The target was a type II toxin-antitoxin system RatA family toxin from Rickettsiaceae, possibly a single domain of it.

Target sequence: MHSIHEVRNLPYNSKIIRQVILDIEKYPEFLPWCHHAKILSLDEENHIIAELAISFKGFKEIYKSRIDTDHKGNDYFINVEAISGPFEYLINKWKITDLGDNNSEVDFFIDFKFKSKLLNSFMGMFFTLATKQMVNAFEERVKETCSK

Starting nanobody (VHH), numbered sequentially along the chain: EVQLVESGGGLVQPGGSLRLSCAASGVTFRIGLMGWFRQAPGKGREFVATHPLVEGDDRTNYADSVKGRFTISRDNAGNSVYLQMNSLRAEDTAVYYCLFMVLVNEEILEIESYWGQGTQVTVSS

Modelled complex:
């Protein structure tokens, strides 16, 4: 079980942040471990089904995720759940709060477990570092998008 | 250059014991993992056990087939592990391979994996 919760205040419009997170097929352009991402379908309740491939040297895994969105007041929610692949479970939650004047709060949560004992053992040892690197990559992508 | 030295294999009767060792050198690291896999003739490599090479971390893992009979441990210097194999059975006969995984660059999450040359364990009457 590997879990992290991180909150950041960003000087960017919440719509751009949501756009970057939901532009799943662009993930290989800026996420260092992702070399494939494809939206497979939209289902009946605004659920996105996507296929992602992640690789580290010596590891390559493909999985499918279900992505659900919701919007309440100033809060936008993006919920991600793995539905196939190497995970016993993967749950990823984003909450983006519009603070006005191109300011946002981004609340990030991830909790996952691999089926493989080897992968869980190894990933548990650098999980915090890997998660921070991923969140930083999203933030840099938002910055690049705002500068265009 | 990373070096792995593994030893301790041999021939043993059913119910006997052996102790395997694996030592890594040639790399400085903060986060690593050592473990054992085995391969019987005509089969793929099977996970056996792992031990972290991180100060203060003793979260070991075992394949169900070896739990209670095998114990993986780390030496005081921290770059070696031992696999104590007790109550050995004929089905434990295999080539045992040491695996060393290490995070060599924390900034880009660069991981390296190294396999030992293997050591034969034979359990026979």

All structures, and all gains and losses in binding, were computational estimates rather than measurements.

The first design made Gly32Ala in CDR1 of the starting nanobody, which served as the template, meaning the best design so far. Gly32 only grazed target Met125. The substitution made predicted binding weaker and was dropped. No reliable bound structure emerged, but the site may have lacked room for a methyl group or needed a backbone conformation that favors glycine.

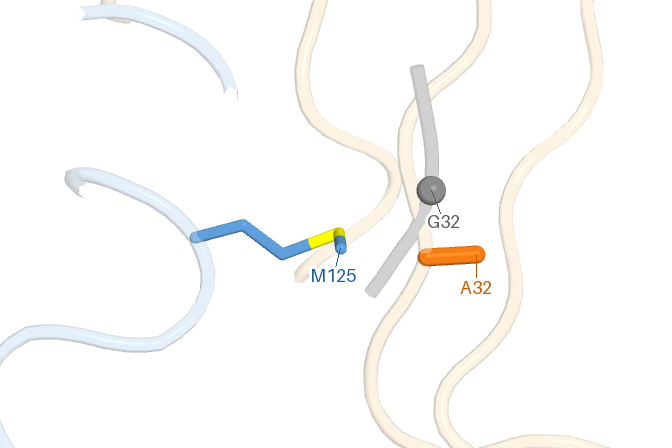
Gly32Ala beside target Met125, with the old side chain in gray, the new one in orange and the target in blue. In every panel, a dashed line is a polar contact in that particular model; the description keeps to bonds found in a majority of the models.

Leu33Tyr replaced a CDR1 leucine that lay against Ser121, Phe122 and Met125 on a target helix. Predicted binding deteriorated sharply, and Leu33 stayed. The binder could not be placed with confidence, perhaps because a rigid ring with a hydroxyl was too long for the space that leucine filled.

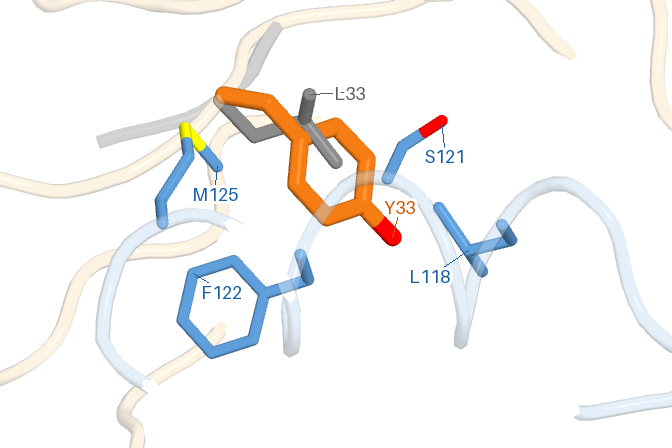
Leu33Tyr laid onto the template's pose, with target Leu118, Ser121, Phe122 and Met125.

In CDR2, Thr50Leu removed a threonine that hydrogen-bonded to target Ser121. When leucine was put there, predicted affinity fell steeply, and the template was unchanged. The binding geometry was uncertain. Leucine is larger and has no hydroxyl, so crowding, the missing hydrogen bond or both could have been responsible.

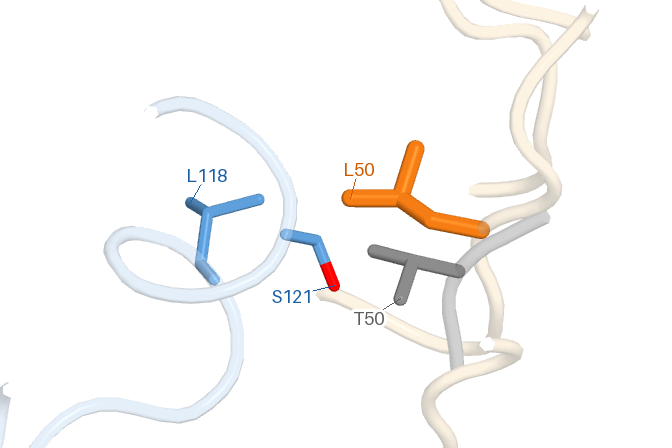
Thr50Leu with target Leu118 and Ser121.

Met101Val shortened a CDR3 side chain that rested on target Leu118 and Phe122. It made modelled binding weaker and was not kept. No dependable complex was obtained, but a short, β-branched valine probably could not reach the hydrophobic surface that the flexible methionine covered.

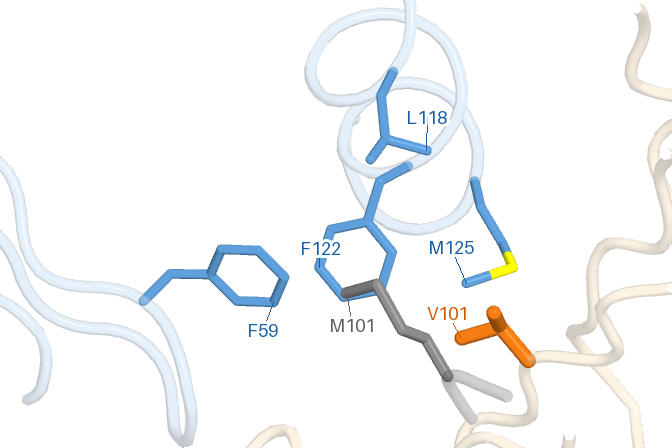
Met101Val with target Phe59, Leu118, Phe122 and Met125.

The next design paired Ile31Met with Gly32Asp in CDR1. Ile31 contacted target Met125 and Phe126, while Gly32 brushed the same methionine. Computed binding deteriorated greatly, and both substitutions were discarded. The new contacts could not be established. A carboxylate beside a hydrophobic patch, at a position where even alanine had been unfavorable, was a plausible cause, although the methionine's share could not be separated.

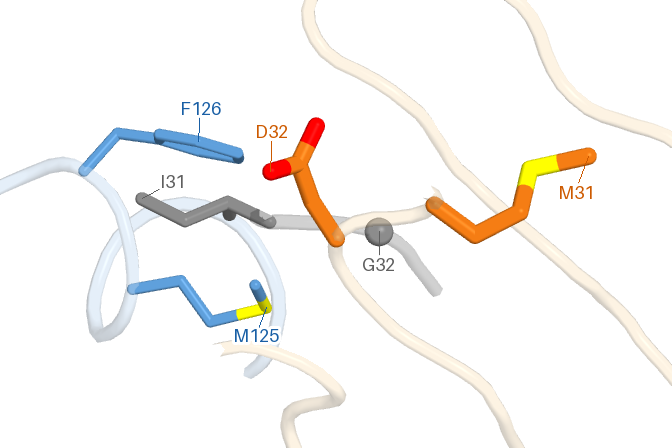
Ile31Met and Gly32Asp with target Met125 and Phe126.

Ile31Tyr in CDR1 was combined with Val102Ala in CDR3. Ile31 sat on target Met125 and Phe126, and Val102 made only marginal contact with target Phe122. With both substitutions in the binder, predicted affinity rose, and this design became the template.

Tyr31 kept the same two partners, and Ala102 still just reached target Phe122. Elsewhere, binder Leu33 and Thr50 gained packing against target Leu118, as did binder Met101 against target Phe56. Binder Thr50 lost its hydrogen bond to target Ser121, binder Glu107 its backbone hydrogen bond to target Gln133, and binder Leu109 its contact with target Leu129. An aromatic ring may have suited the methionine and phenylalanine surface, and the smaller alanine may have let CDR3 settle differently, but neither substitution was tested alone.

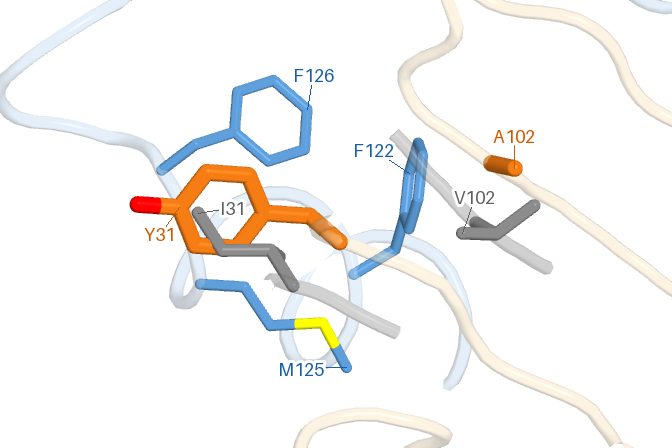
Ile31Tyr and Val102Ala with target Phe122, Met125 and Phe126.

On this template, Asp58Gly removed a CDR2 side chain that had no persistent contact with the target. The substitution made predicted binding weaker, so Asp58 was retained. Gly58 lightly touched target Met125, and binder Glu112 gained a salt bridge with target Lys57. However, binder Ile111 and Ser113 lost their main-chain hydrogen bonds with that lysine, and binder Thr50 came away from target Leu118. Glycine may have loosened CDR2 and shifted the way the whole nanobody sat.

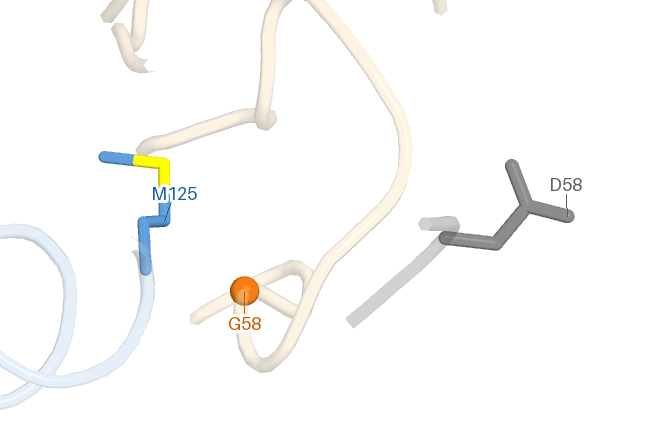
Asp58Gly near target Met125, with the template laid onto the new pose.

Tyr31Leu and Gly32Ala were then made together. In the template, Tyr31 covered target Met125 and Phe126, and Gly32 skimmed target Phe122 and Met125. Modelled binding deteriorated, and neither substitution was carried forward.

Leu31 held only target Phe126, and Ala32 grazed only target Met125. Binder Thr50 traded its packing on target Leu118 for the hydrogen bond to target Ser121. Target Phe56 lost binder Met101 and picked up binder Leu109, which left target Pro32, while binder Glu110 met target Lys57. Poorer coverage of the target methionine may have mattered, but Gly32Ala had already been unfavorable alone, so the leucine could not be singled out.

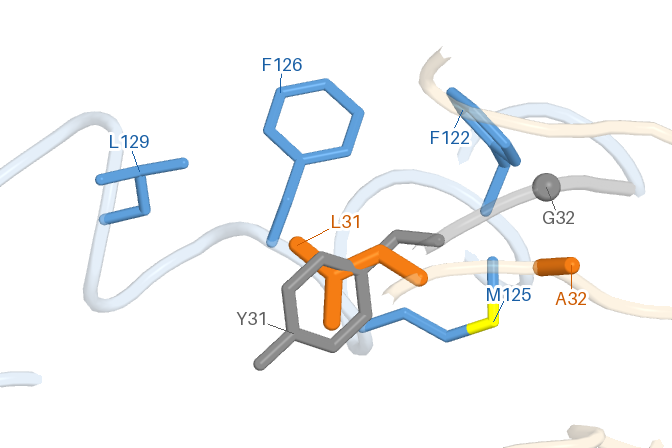
Tyr31Leu and Gly32Ala with target Phe122, Met125, Phe126 and Leu129.

Ser113Arg altered a CDR3 serine that bonded to a target loop. Its main chain paired with that of target Lys57, and it also hydrogen-bonded to the backbone of target Lys57 and Gly58. When arginine was introduced, computed affinity fell, and the serine was kept. Arg113 made only a glancing contact with target Gly58. Binder Glu112 gained a salt bridge with target Lys57, but binder Thr50, Met101 and Leu109 lost their respective contacts with target Leu118, Phe56 and Pro32. A small hydroxyl side chain probably allowed a close approach of the backbones that a long, positive one beside a lysine did not.

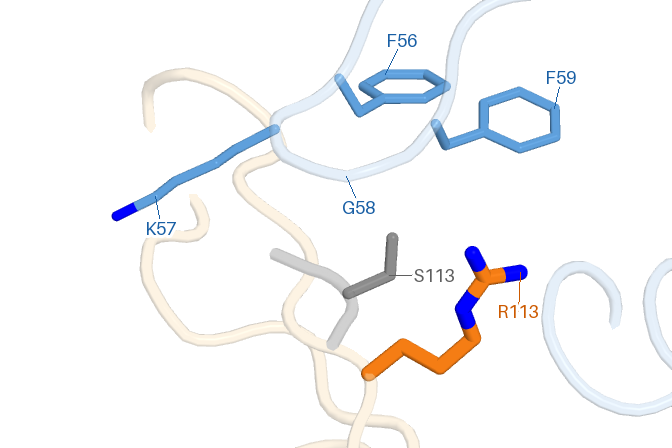
Ser113Arg with target Phe56, Lys57, Gly58 and Phe59.

Ile111Phe enlarged a CDR3 residue that nestled among target Trp33, Phe56, Phe122 and Phe126 and shared a main-chain hydrogen bond with target Lys57. It made predicted binding much weaker and was rejected. No trustworthy bound arrangement was found. Although the surroundings were aromatic, the space between the rings was probably too tight for another.

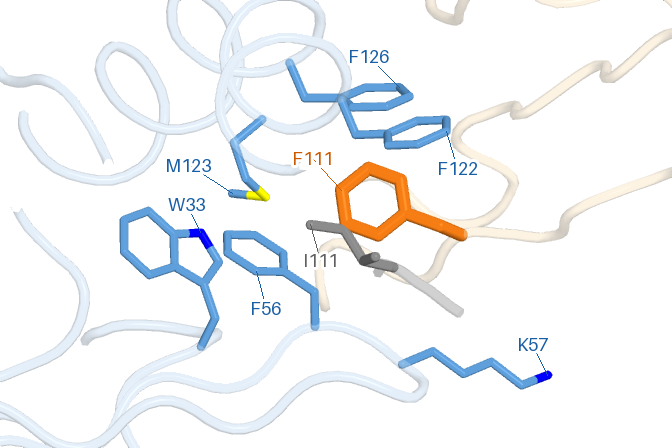
Ile111Phe with target Trp33, Phe56, Lys57, Phe122, Met123 and Phe126.

Ile111Tyr replaced the same isoleucine within that aromatic cluster. Computed binding deteriorated severely, leaving the template as it was. The binder's placement was again unresolved. Tyrosine presumably shared the size problem of phenylalanine and added a hydroxyl that would be costly to bury.

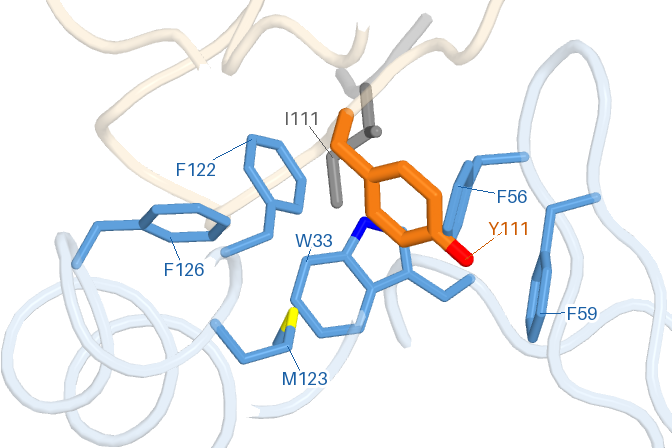
Ile111Tyr laid onto the template's pose, with target Trp33, Phe56, Phe59, Phe122, Met123 and Phe126.

Ile111Pro changed both the side chain that met the target's rings and the backbone that paired with target Lys57. With proline in the binder, predicted affinity fell a long way, and Ile111 remained. The complex could not be modelled reliably. Proline has no amide hydrogen to donate, restricts the backbone and reaches less far, so the three results together suggested that the site depended on the shape of isoleucine as well as its hydrophobicity.

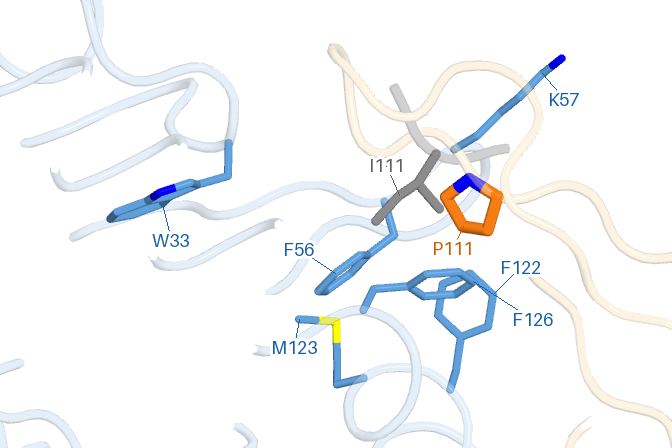
Ile111Pro with target Trp33, Phe56, Lys57, Phe122, Met123 and Phe126.

Leu109Ile moved the branch point of a CDR3 side chain. Leu109 lay against target Pro32, Trp33, Ala130 and Gln133 and made a backbone hydrogen bond to the tryptophan. The substitution made modelled binding weaker and was dropped. Ile109 contacted Leu129, Ala130 and Gln133 on the target helix but no longer engaged target Pro32 or Trp33, and binder Ile111 also lost that tryptophan. Leucine appeared to bridge the helix and the neighboring loop in a way that its β-branched isomer could not.

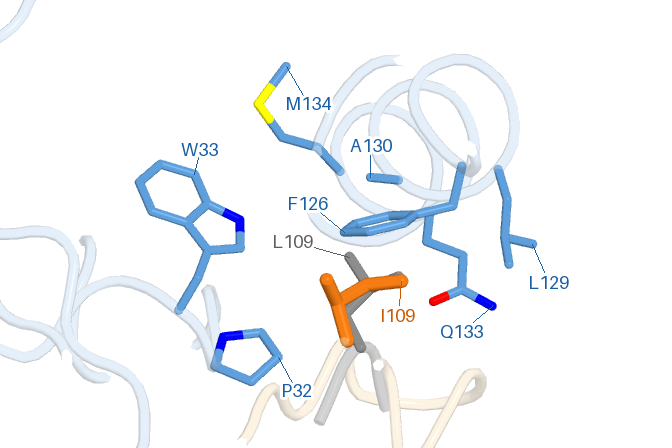
Leu109Ile with target Pro32, Trp33, Phe126, Leu129, Ala130, Gln133 and Met134.

Leu103Phe exchanged a CDR3 leucine that leaned on target Phe126. Predicted binding deteriorated markedly, so Leu103 stayed. There was no convincing bound structure to inspect, but the larger, flat ring may have crowded the target phenylalanine or disturbed the fold of CDR3.

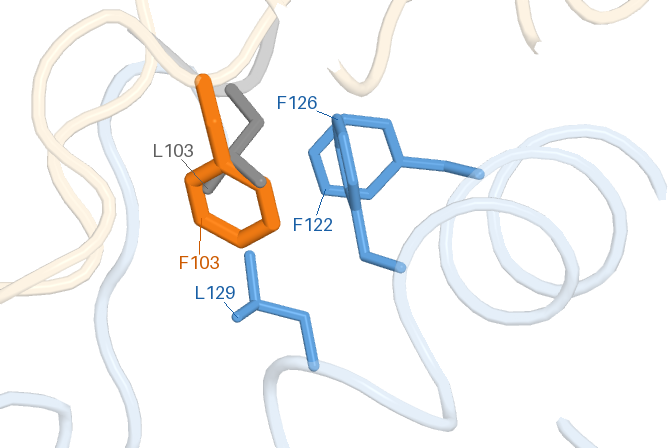
Leu103Phe with target Phe122, Phe126 and Leu129.

Ile108Thr placed a polar residue at a CDR3 position that only brushed target Pro32. When threonine was put in, predicted affinity rose, and this design became the template. Thr108 touched the proline just as lightly. Binder Glu112 went from packing against target Lys57 to forming a salt bridge with it, while binder Ile111 lost its main-chain bond to that lysine and its contact with target Phe126. These contacts did not clearly explain the gain. Threonine may have suited a partly exposed site while preserving β-branching.

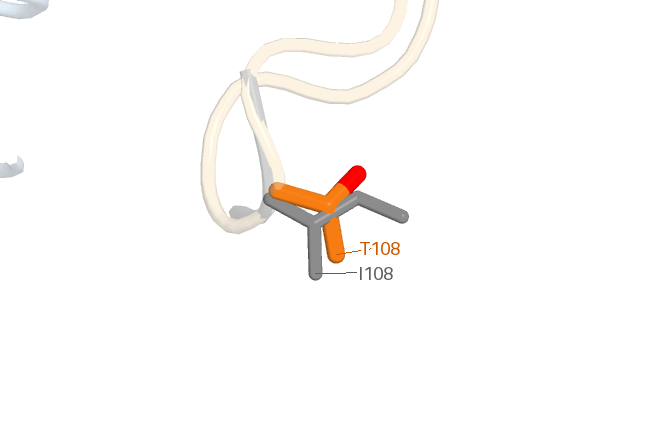
Ile108Thr, with no target residue near enough to be drawn.

Tyr31Leu was next combined with Leu109Arg. Tyr31 lay on target Met125 and Phe126, and Leu109 spanned target Pro32, Trp33, Ala130 and Gln133, with its backbone bond to the tryptophan. The pair made computed binding far weaker and was discarded. No binding mode could be assigned with confidence. Forcing a charge into the largely nonpolar site of Leu109 was a likely cause, though losing the tyrosine may also have contributed.

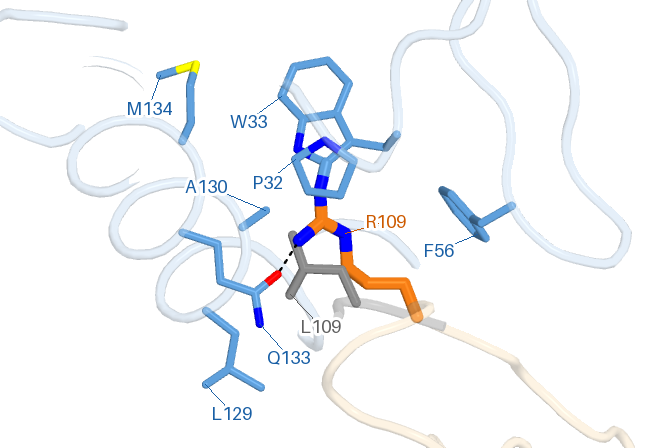
Leu109Arg with target Pro32, Trp33, Phe56, Leu129, Ala130, Gln133 and Met134.

Ala102Gly removed the methyl group from a CDR3 residue in faint contact with target Phe122. Predicted binding deteriorated, and Ala102 was kept. Gly102 retained the faint contact. Binder Ile111 recovered target Phe126 and its main-chain bond with target Lys57, while binder Glu112 reverted from a salt bridge to packing against that lysine. The lost salt bridge or a more flexible CDR3 may have outweighed the recovered contacts.

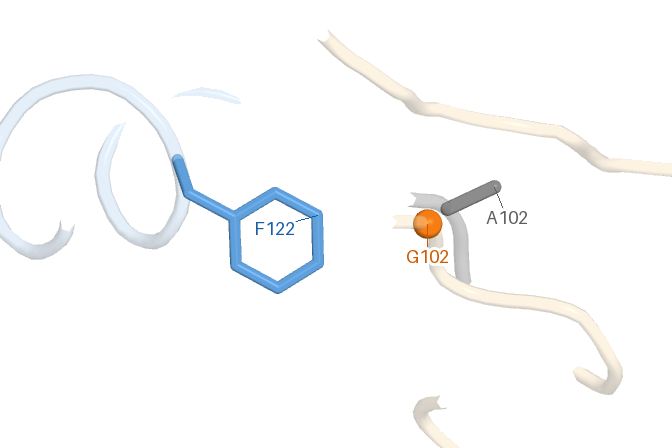
Ala102Gly with target Phe122.

The best design overall carried Ile31Tyr, Val102Ala and Ile108Thr. It was predicted to bind far better than the starting nanobody, and its interface was modelled with confidence.

Final sequence: EVQLVESGGGLVQPGGSLRLSCAASGVTFRYGLMGWFRQAPGKGREFVATHPLVEGDDRTNYADSVKGRFTISRDNAGNSVYLQMNSLRAEDTAVYYCLFMALVNEETLEIESYWGQGTQVTVSS

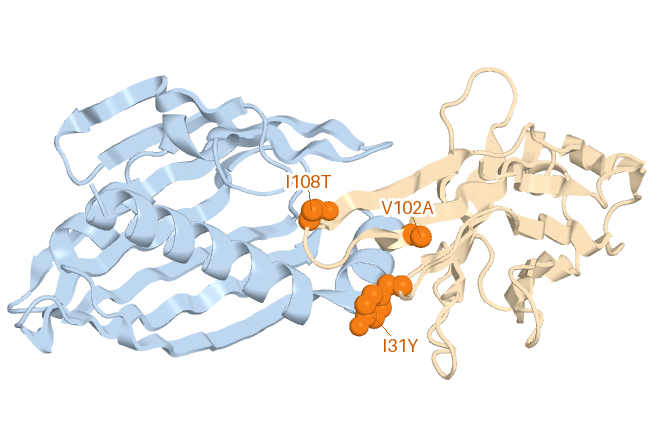
The whole final complex, with the target in pale blue, the binder in pale orange and the side chains that differ from the start as orange spheres.

The predictions favored a binder that covered the target's hydrophobic helical face with closely fitted side chains. Binder Tyr31 lay over target Met125 and Phe126, and binder Leu33 over target Ser121, Phe122 and Met125. The long Met101 of CDR3 reached target Phe56, Leu118 and Phe122, and binder Leu103 met target Phe126. Binder Leu109 linked the helix to the target's Pro32 and Trp33 loop, binder Ile111 filled the aromatic cluster, and the compact Thr50 of CDR2 sat against target Leu118.

Polar contacts flanked this core. Binder Glu112, Ser113 and Tyr114 held target Lys57 through a salt bridge and hydrogen bonds. Framework Asn61 bonded to target Ser121, and framework Tyr62 and Asp64 to target Lys117. Of these binder residues only Ser113 was varied, and serine was preferred to arginine. At binder positions with little or no direct contact, the predictions favored glycine at 32, aspartate at 58, alanine over glycine at 102 and threonine over isoleucine at 108.

The predictions disfavored aromatic rings in place of binder Leu33, Leu103 or Ile111, proline at 111, leucine at 50 and β-branched replacements at 101 or 109. They also argued against charge at binder positions 32 and 109, although each was tested only alongside another substitution.